# Side-chain swaps in a minibinder against a 16S rRNA methyltransferase

The target is the 16S rRNA (guanine966-N2)-methyltransferase of Negativicoccus.

Target sequence: MRIIGGTRRGHKLAAPKGMATRPTQDRVREAIFNTLVNIGLLETRVLDLYAGTGAMALEALSRGAEFACAVDEKTAAVIRQNAEVCDFSSQIEVREQRVESALANLPQNQPFDYVFLDPPYQRGLVEPVLRELLRARLVQPTSVVVVEQAREESLEIPKGYRLWRQKHYGGTMVTYLVVEREEG

Starting binder sequence: MSAARREIVRDRFMWALAVFGRMPGATGDTPEEKFEEFIRRYESDPAVNEEAKAVFAEQAAVILARSQ

The predicted pose of the binder on its target:
Amino acid sequence: MRIIGGTRRGHKLAAPKGMATRPTQDRVREAIFNTLVNIGLLETRVLDLYAGTGAMALEALSRGAEFACAVDEKTAAVIRQNAEVCDFSSQIEVREQRVESALANLPQNQPFDYVFLDPPYQRGLVEPVLRELLRARLVQPTSVVVVEQAREESLEIPKGYRLWRQKHYGGTMVTYLVVEREEG
Amino acid sequence: MSAARREIVRDRFMWALAVFGRMPGATGDTPEEKFEEFIRRYESDPAVNEEAKAVFAEQAAVILARSQ
């Protein structure tokens, strides 16, 4: 697994012990960031939930994002190691906690431009997180939430989001949701 | 700014110019001349930097309004 593009292209990322890494993960990350570059990553704030190796957060920083927050209750040490290897330690906040706790504790009114959401497949975790992102004001109108799910998994889009794009890569479904402006 | 970061900024600028026809504060006869004027200011002037960020955000909103 490695950074695909940007200022740290080619840097290798460590994986947690016992975690299999697949070439498909690099391909999906590349496809996602090819899409996001056309929206704009320069000077953005990104949130990486269920971050694993931190690859999504670190890729965003490599491609010009200003700041990343990565949340994972199990892999924080690996994320910090990878951030150091990429020379991004001063631009990333790593939270070793449950996603639900991080969403409750992150500063209100400091929204993210991009949120990456790749929870364990088929556990009913996506929709509650999408609702909490809105409630906690962690996103704002035109923020994009990128959801990775198993290809066969359903997604009920909560009120406050609009489907922008959806793509399939092998057994992975990637959904791009845009936060809508509130009335009033 | 590193050479790698400068190239990221240049790519974003050229894309914006191609898609939207202009960038604020970017004057000159050619795209390269426009970028050179922009990047000099972008790196050195916080007000120009903040204006550029606002323009980038507005452009993102336009792109995202285009469904499918």

All structures and changes in binding described here are computational predictions, unconfirmed by measurement.

(1) Applied to the starting design, the first incumbent, Arg12→Trp and Ile63→Glu are predicted to disfavor binding strongly. Originally, Arg12 in helix 1 rests against target Leu42, and Ile63 in helix 3 against target Ile39. The variant cannot be placed reliably on the target. A bulky ring or a charge beside a hydrophobic residue could each be responsible.

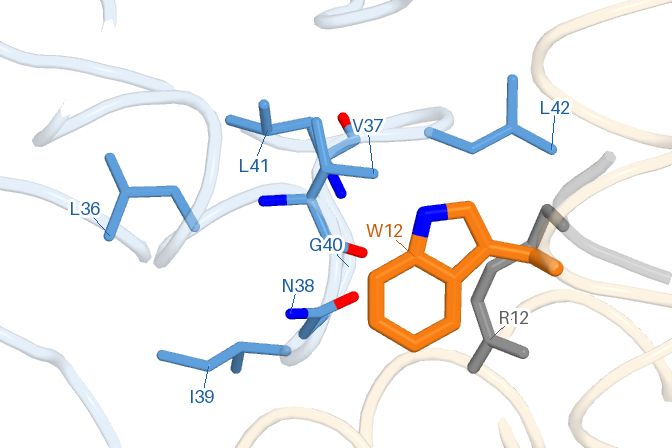
Arg12→Trp overlaid on the incumbent's complex near target Val37 to Leu42, with the old side chain gray, the new one orange and target residues blue. In every panel, a dashed line is a polar contact in that particular model; the text goes by what most predictions agree on, which may be fewer bonds.

(2) Thr27→Gly in a loop and Phe35→His in helix 2 seem to hurt predicted binding severely. Neither original residue holds a lasting contact with the target, so contacts do not explain why no credible complex forms. The swaps may disturb the binder's own fold.

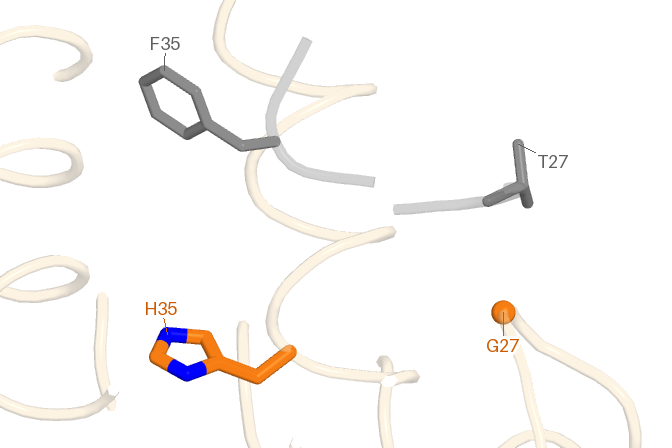
Thr27→Gly and Phe35→His, with no target residue near enough to draw.

(3) For binding to the target, Trp15→Arg in helix 1 is computed to be highly detrimental. The tryptophan only grazes target Asn38, whereas the arginine forms a salt bridge with target Asp113 and a hydrogen bond to the backbone of target Glu43. The binder sits differently, however, and the new arrangement presumably costs more than these contacts return.

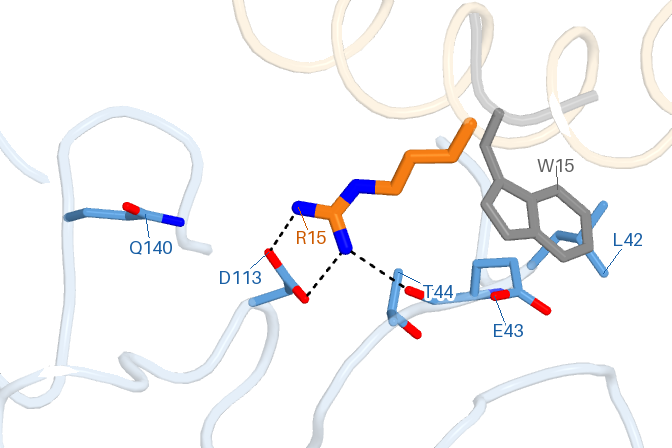
Trp15→Arg near target Glu43 and Asp113, with the old binder overlaid on the new arrangement.

(4) Applied to the incumbent, Ala4→Glu and Trp15→His, both in helix 1, are predicted to be binding-neutral and are not kept. Position 4 still lies against target Thr7 and position 15 still brushes target Asn38, while binder Arg12 adds contact with target Gly40. Both positions appear to tolerate these polar replacements.

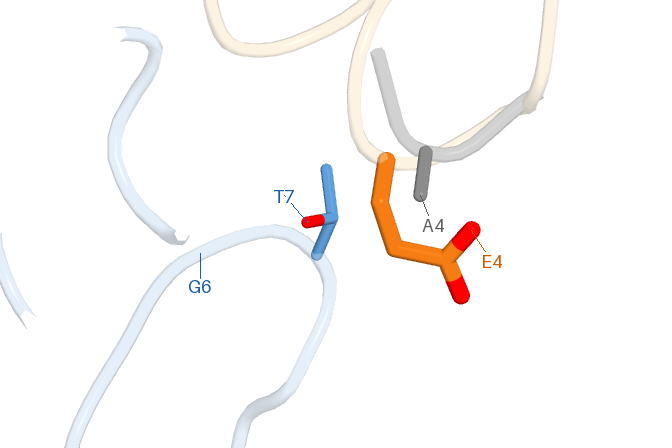
Ala4→Glu beside target Gly6 and Thr7.

(5) Ala60→Arg in helix 3 seems to hurt modelled binding greatly. The alanine sits against target Ile39, and with arginine no dependable complex emerges. The long side chain may be hard to accommodate in this sequence context.

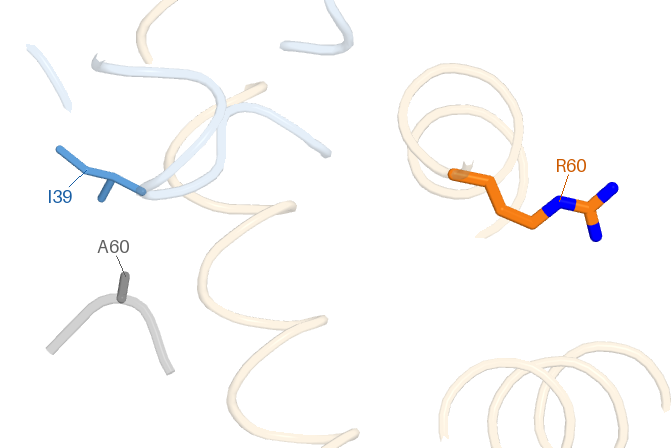
Ala60→Arg overlaid on the incumbent's complex beside target Ile39.

(6) For predicted binding, Asn49→Arg and Ile63→Met in helix 3 are beneficial, and this variant becomes the incumbent. Asn49 has no stable partner on the target, but Arg49 forms a salt bridge with target Glu43. Met63 trades the isoleucine's contact with target Ile39 for glancing ones with target Asn38 and Trp164. The new charge pair is a plausible contributor, although the two swaps cannot be credited separately.

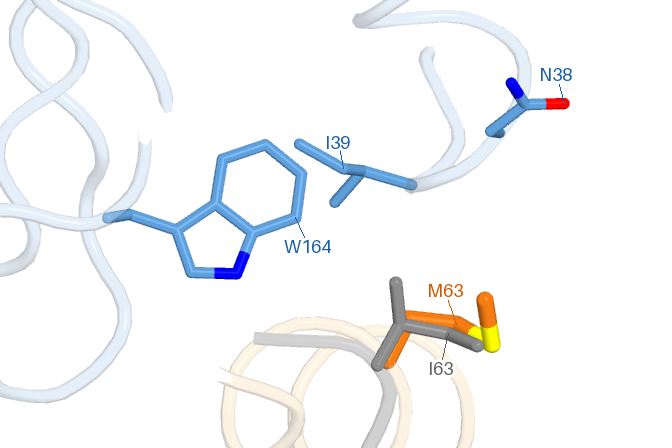
Ile63→Met among target Asn38, Ile39 and Trp164.

(7) Applied to the new incumbent, Ala60→Arg is predicted to favor binding and is carried forward. Arg60 keeps the contact with target Ile39, extends to target Gly40 and Thr44, hydrogen-bonds to the backbone of target Leu42 and forms a salt bridge with target Asp113. Binder Arg12 gains a hydrogen bond to the backbone of target Val37, while binder Leu64 loses backbone hydrogen bonds with target Arg162 and Trp164. Since the same swap fares badly in variant 5, its value evidently depends on position 49, position 63 or both. Perhaps the flexible Met63, one helical turn away, leaves room that a branched isoleucine does not.

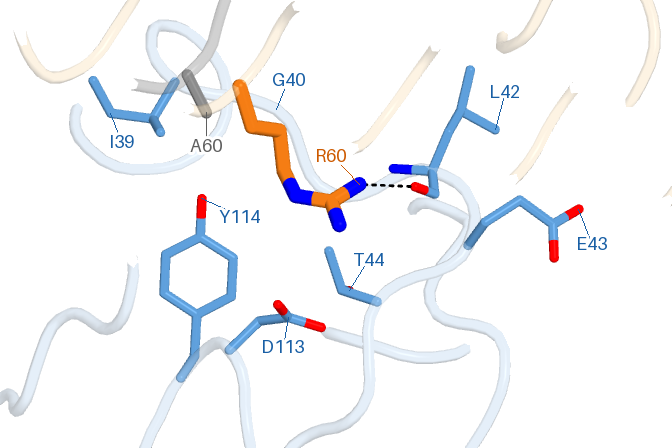
Ala60→Arg with target Ile39, Leu42, Thr44 and Asp113.

(8) Arg12→Phe in helix 1 and Phe56→Glu in helix 3 seem to hurt predicted binding badly. Phe12 still meets target Leu42 but cannot reproduce the arginine's hydrogen bonds to the backbone of target Val37 and Asn38. Glu56 hydrogen-bonds to the target backbone at Leu41 and Leu42, yet removes the ring that covers target Leu42 and Glu43, and binder Arg60 rearranges its contacts. The new polar bonds apparently fail to offset these losses.

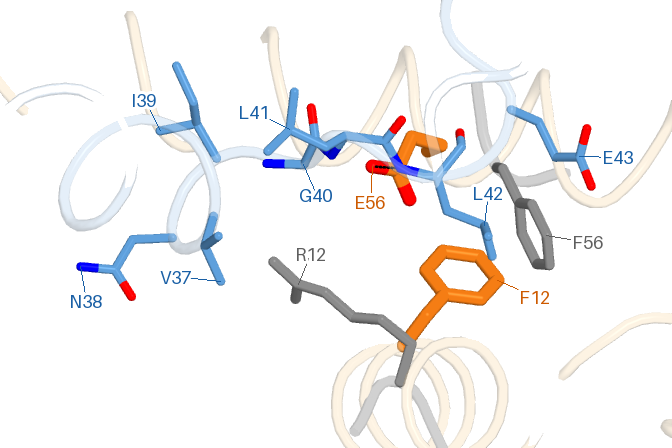
Phe56→Glu and Arg12→Phe along target Val37 to Glu43.

(9) For binding to the target, Tyr42→Arg in helix 2 is expected to be detrimental. The tyrosine lies against target Glu43 and hydrogen-bonds to it; the arginine substitutes a salt bridge. Binder Arg12 and Arg60 also lose their bonds to the backbone of target Val37 and Leu42, respectively. With binder Arg5 and Arg49 already paired to that glutamate, a further cation may be worth less than the ring.

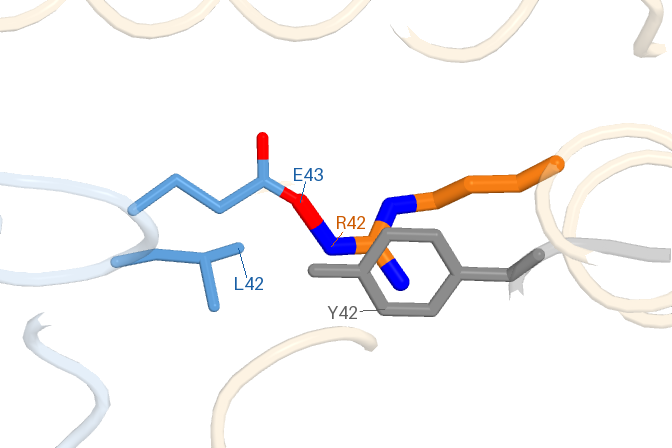
Tyr42→Arg beside target Leu42 and Glu43.

(10) Applied to the incumbent, Arg5→Phe in helix 1 is computed to be binding-neutral and is not adopted. A salt bridge with target Glu43 gives way to packing against target Thr7 and Leu42, which suggests that nonpolar contact can roughly replace the charge pair here.

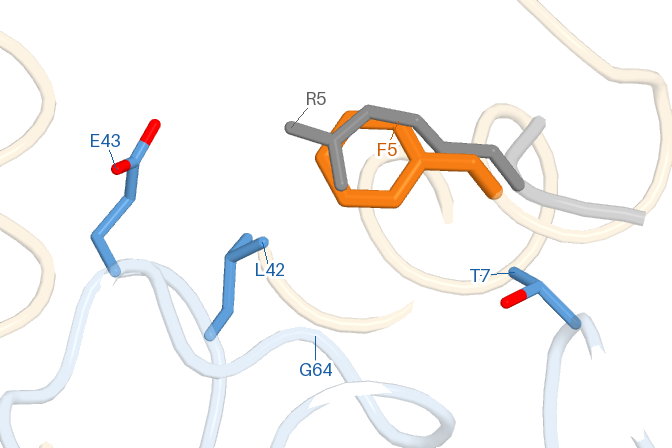
Arg5→Phe near target Thr7, Leu42 and Glu43.

(11) Arg12→Leu seems to hurt modelled binding. Leucine preserves the contact with target Leu42 but forfeits the hydrogen bonds to the backbone of target Val37 and Asn38, and binder Arg60 loses its backbone partner as well. This single swap implies that hydrophobic contact alone is insufficient at position 12, in keeping with variants 1 and 8.

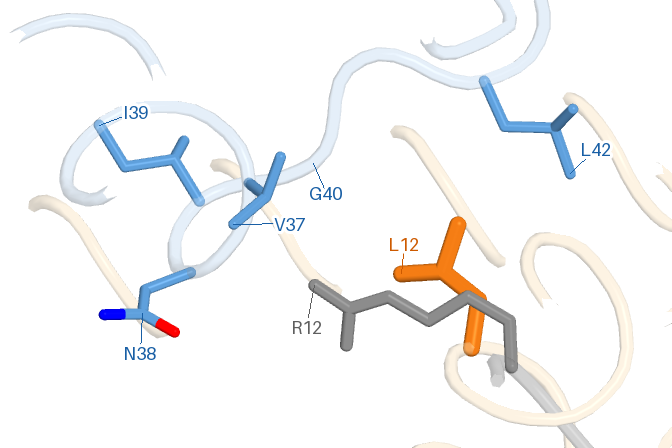
Arg12→Leu with target Val37, Asn38 and Leu42.

(12) For predicted binding, Lys53→Arg and Phe56→Gly in helix 3 are strongly detrimental. Arg53 retains the lysine's salt bridge with target Glu66 and adds another with target Glu43, but Gly56 loses the ring's contacts with target Leu42 and Glu43. Lost packing and glycine's poor helix propensity are likely causes, although Arg53 cannot be cleared.

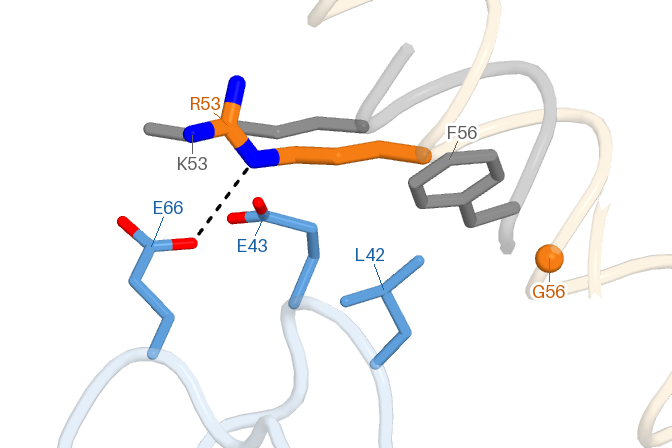
Lys53→Arg and Phe56→Gly facing target Leu42, Glu43 and Glu66.

(13) Applied to the incumbent, Tyr42→Asn and Leu64→Thr are predicted to disfavor binding sharply. Tyr42 normally engages target Glu43, and Leu64, late in helix 3, occupies a largely hydrophobic patch of target Ile39, Thr142, Val144, Trp164 and Val178. The variant yields no trustworthy complex. Shorter polar side chains probably serve one or both sites poorly.

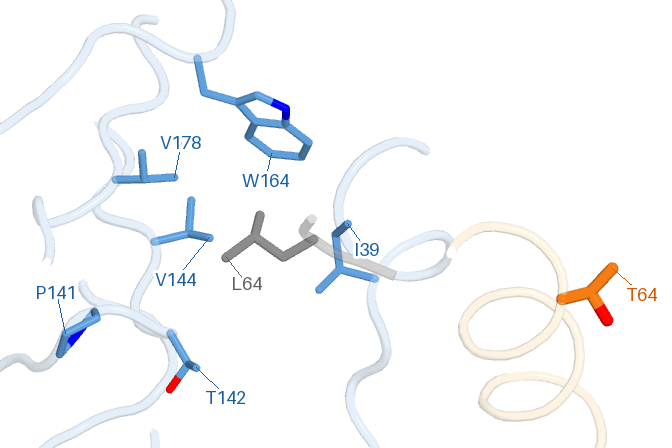
Leu64→Thr overlaid on the incumbent's complex among target Ile39, Val144, Trp164 and Val178.

(14) Trp15→Arg in helix 1 and Gln59→Tyr in helix 3 seem to help predicted binding, and both enter the incumbent. Where the tryptophan skims target Ile39 and Gly40, Arg15 hydrogen-bonds to target Asn38. Tyr59 lightly touches target Asn38 and Ile39, whereas the glutamine makes no persistent contact. Binder Arg12 gains a bond to the backbone of target Ile39, and binder Arg60 reaches target Tyr114. The contrast with variant 3 may reflect Tyr59, the swaps retained since then, or both.

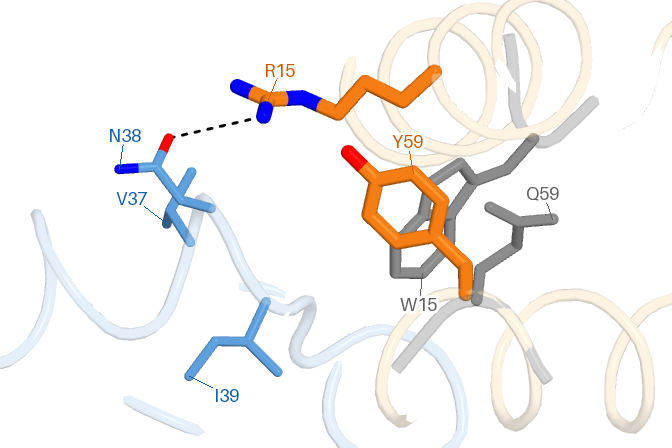
Trp15→Arg and Gln59→Tyr near target Val37, Asn38 and Ile39, with the old binder overlaid on the new arrangement.

(15) For binding to the target, Ala4→Tyr and Arg49→Ser are computed to be very detrimental, leaving no well-defined complex. Serine cannot maintain the salt bridge with target Glu43, and tyrosine may be too bulky where alanine meets target Thr7. Either could account for the decline.

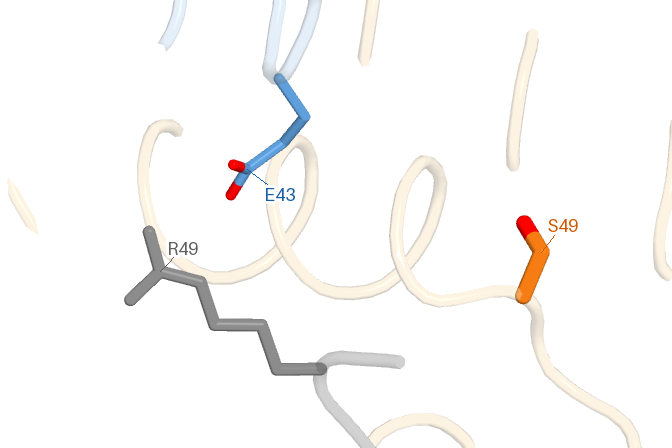
Arg49→Ser overlaid on the incumbent's complex beside target Glu43.

(16) Applied to the incumbent, Ala16→Glu in helix 1 is predicted to disfavor binding. Neither side chain engages the target steadily, so the effect appears indirect. Among several shifts elsewhere, binder Arg12 and Leu64 lose backbone hydrogen bonds with target Ile39 and Trp164, respectively, while binder Gln68 gains a bond to target Arg162. The contacts offer no clear cause.

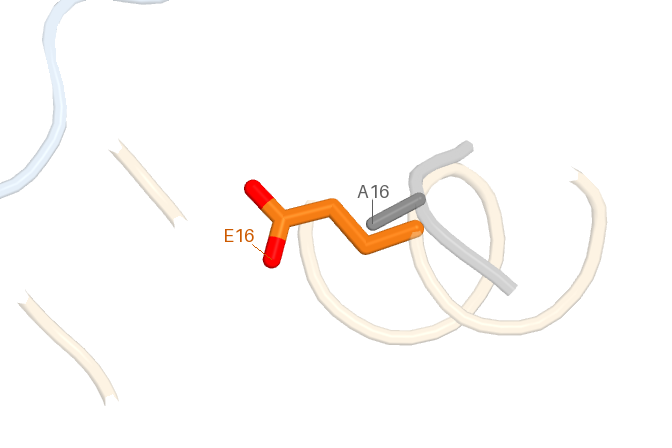
Ala16→Glu, with no target residue close enough to show.

(17) Arg15→Lys seems binding-neutral in the prediction, and the incumbent keeps its arginine. Lysine loses the hydrogen bond to target Asn38 and finds no stable replacement. That bond is therefore unlikely to be the main source of the gain in variant 14.

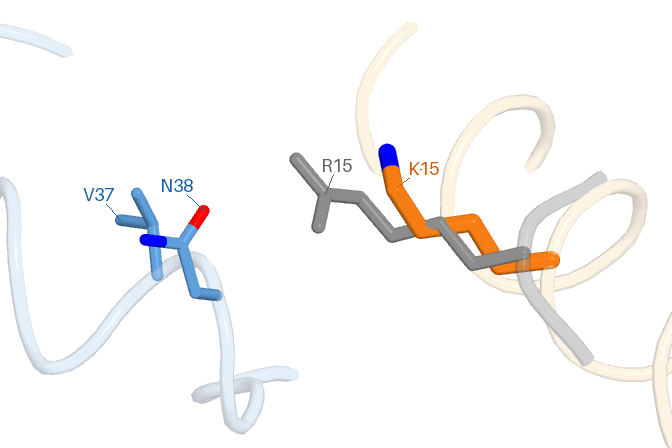
Arg15→Lys near target Val37 and Asn38.

(18) For modelled binding, Lys53→Arg and Met63→Ser are severely detrimental. In the incumbent, Lys53 pairs with target Glu66 and Met63 now rests on target Ile39; the variant has no reliable placement. Serine may remove useful nonpolar contact, but Arg53 also appears in the poorly performing variant 12 and is never tested alone.

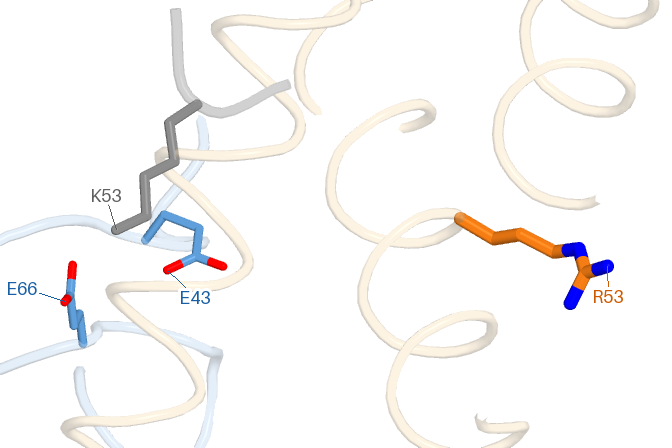
Lys53→Arg overlaid on the incumbent's complex near target Glu43 and Glu66.

The best design overall is variant 14, which carries Trp15→Arg, Asn49→Arg, Gln59→Tyr, Ala60→Arg and Ile63→Met. Its interface is modelled with confidence, and it is predicted to bind far better than the start.

Final binder sequence: MSAARREIVRDRFMRALAVFGRMPGATGDTPEEKFEEFIRRYESDPAVREEAKAVFAEYRAVMLARSQ

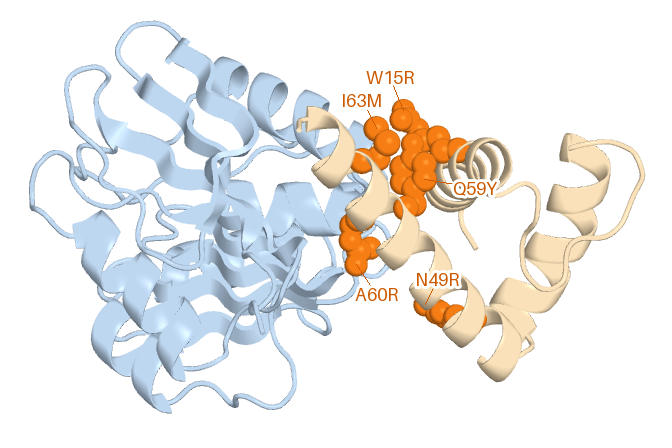
The whole final complex, with the target pale blue, the binder pale orange and side chains that differ from the start as orange spheres.

The predictions favor a binder that grips target Val37 to Thr44 through both nonpolar and polar contacts. The nonpolar part appears to need an aromatic ring at binder position 56 over target Leu42, and hydrophobic side chains at 63 and 64 against target Ile39 and the patch around target Trp164, although this evidence comes from paired swaps. Single swaps support arginine at 12 to bond with the target backbone, tyrosine at 42 against target Glu43, and arginine at 60 to reach target Asp113, the last with Arg49 and Met63 in place. Binder Arg49 and Lys53 complement target Glu43 and Glu66, and the favored designs combine Tyr59 with arginine or lysine at 15. Position 5 accepts arginine or phenylalanine.

The predictions argue against making binder position 12 hydrophobic, placing small or polar residues at 56, 63 or 64, exchanging Tyr42 for arginine, or introducing glutamate at 16. They also counsel care with residues away from the interface, such as binder Thr27 and Phe35, which may support the fold that presents these contacts.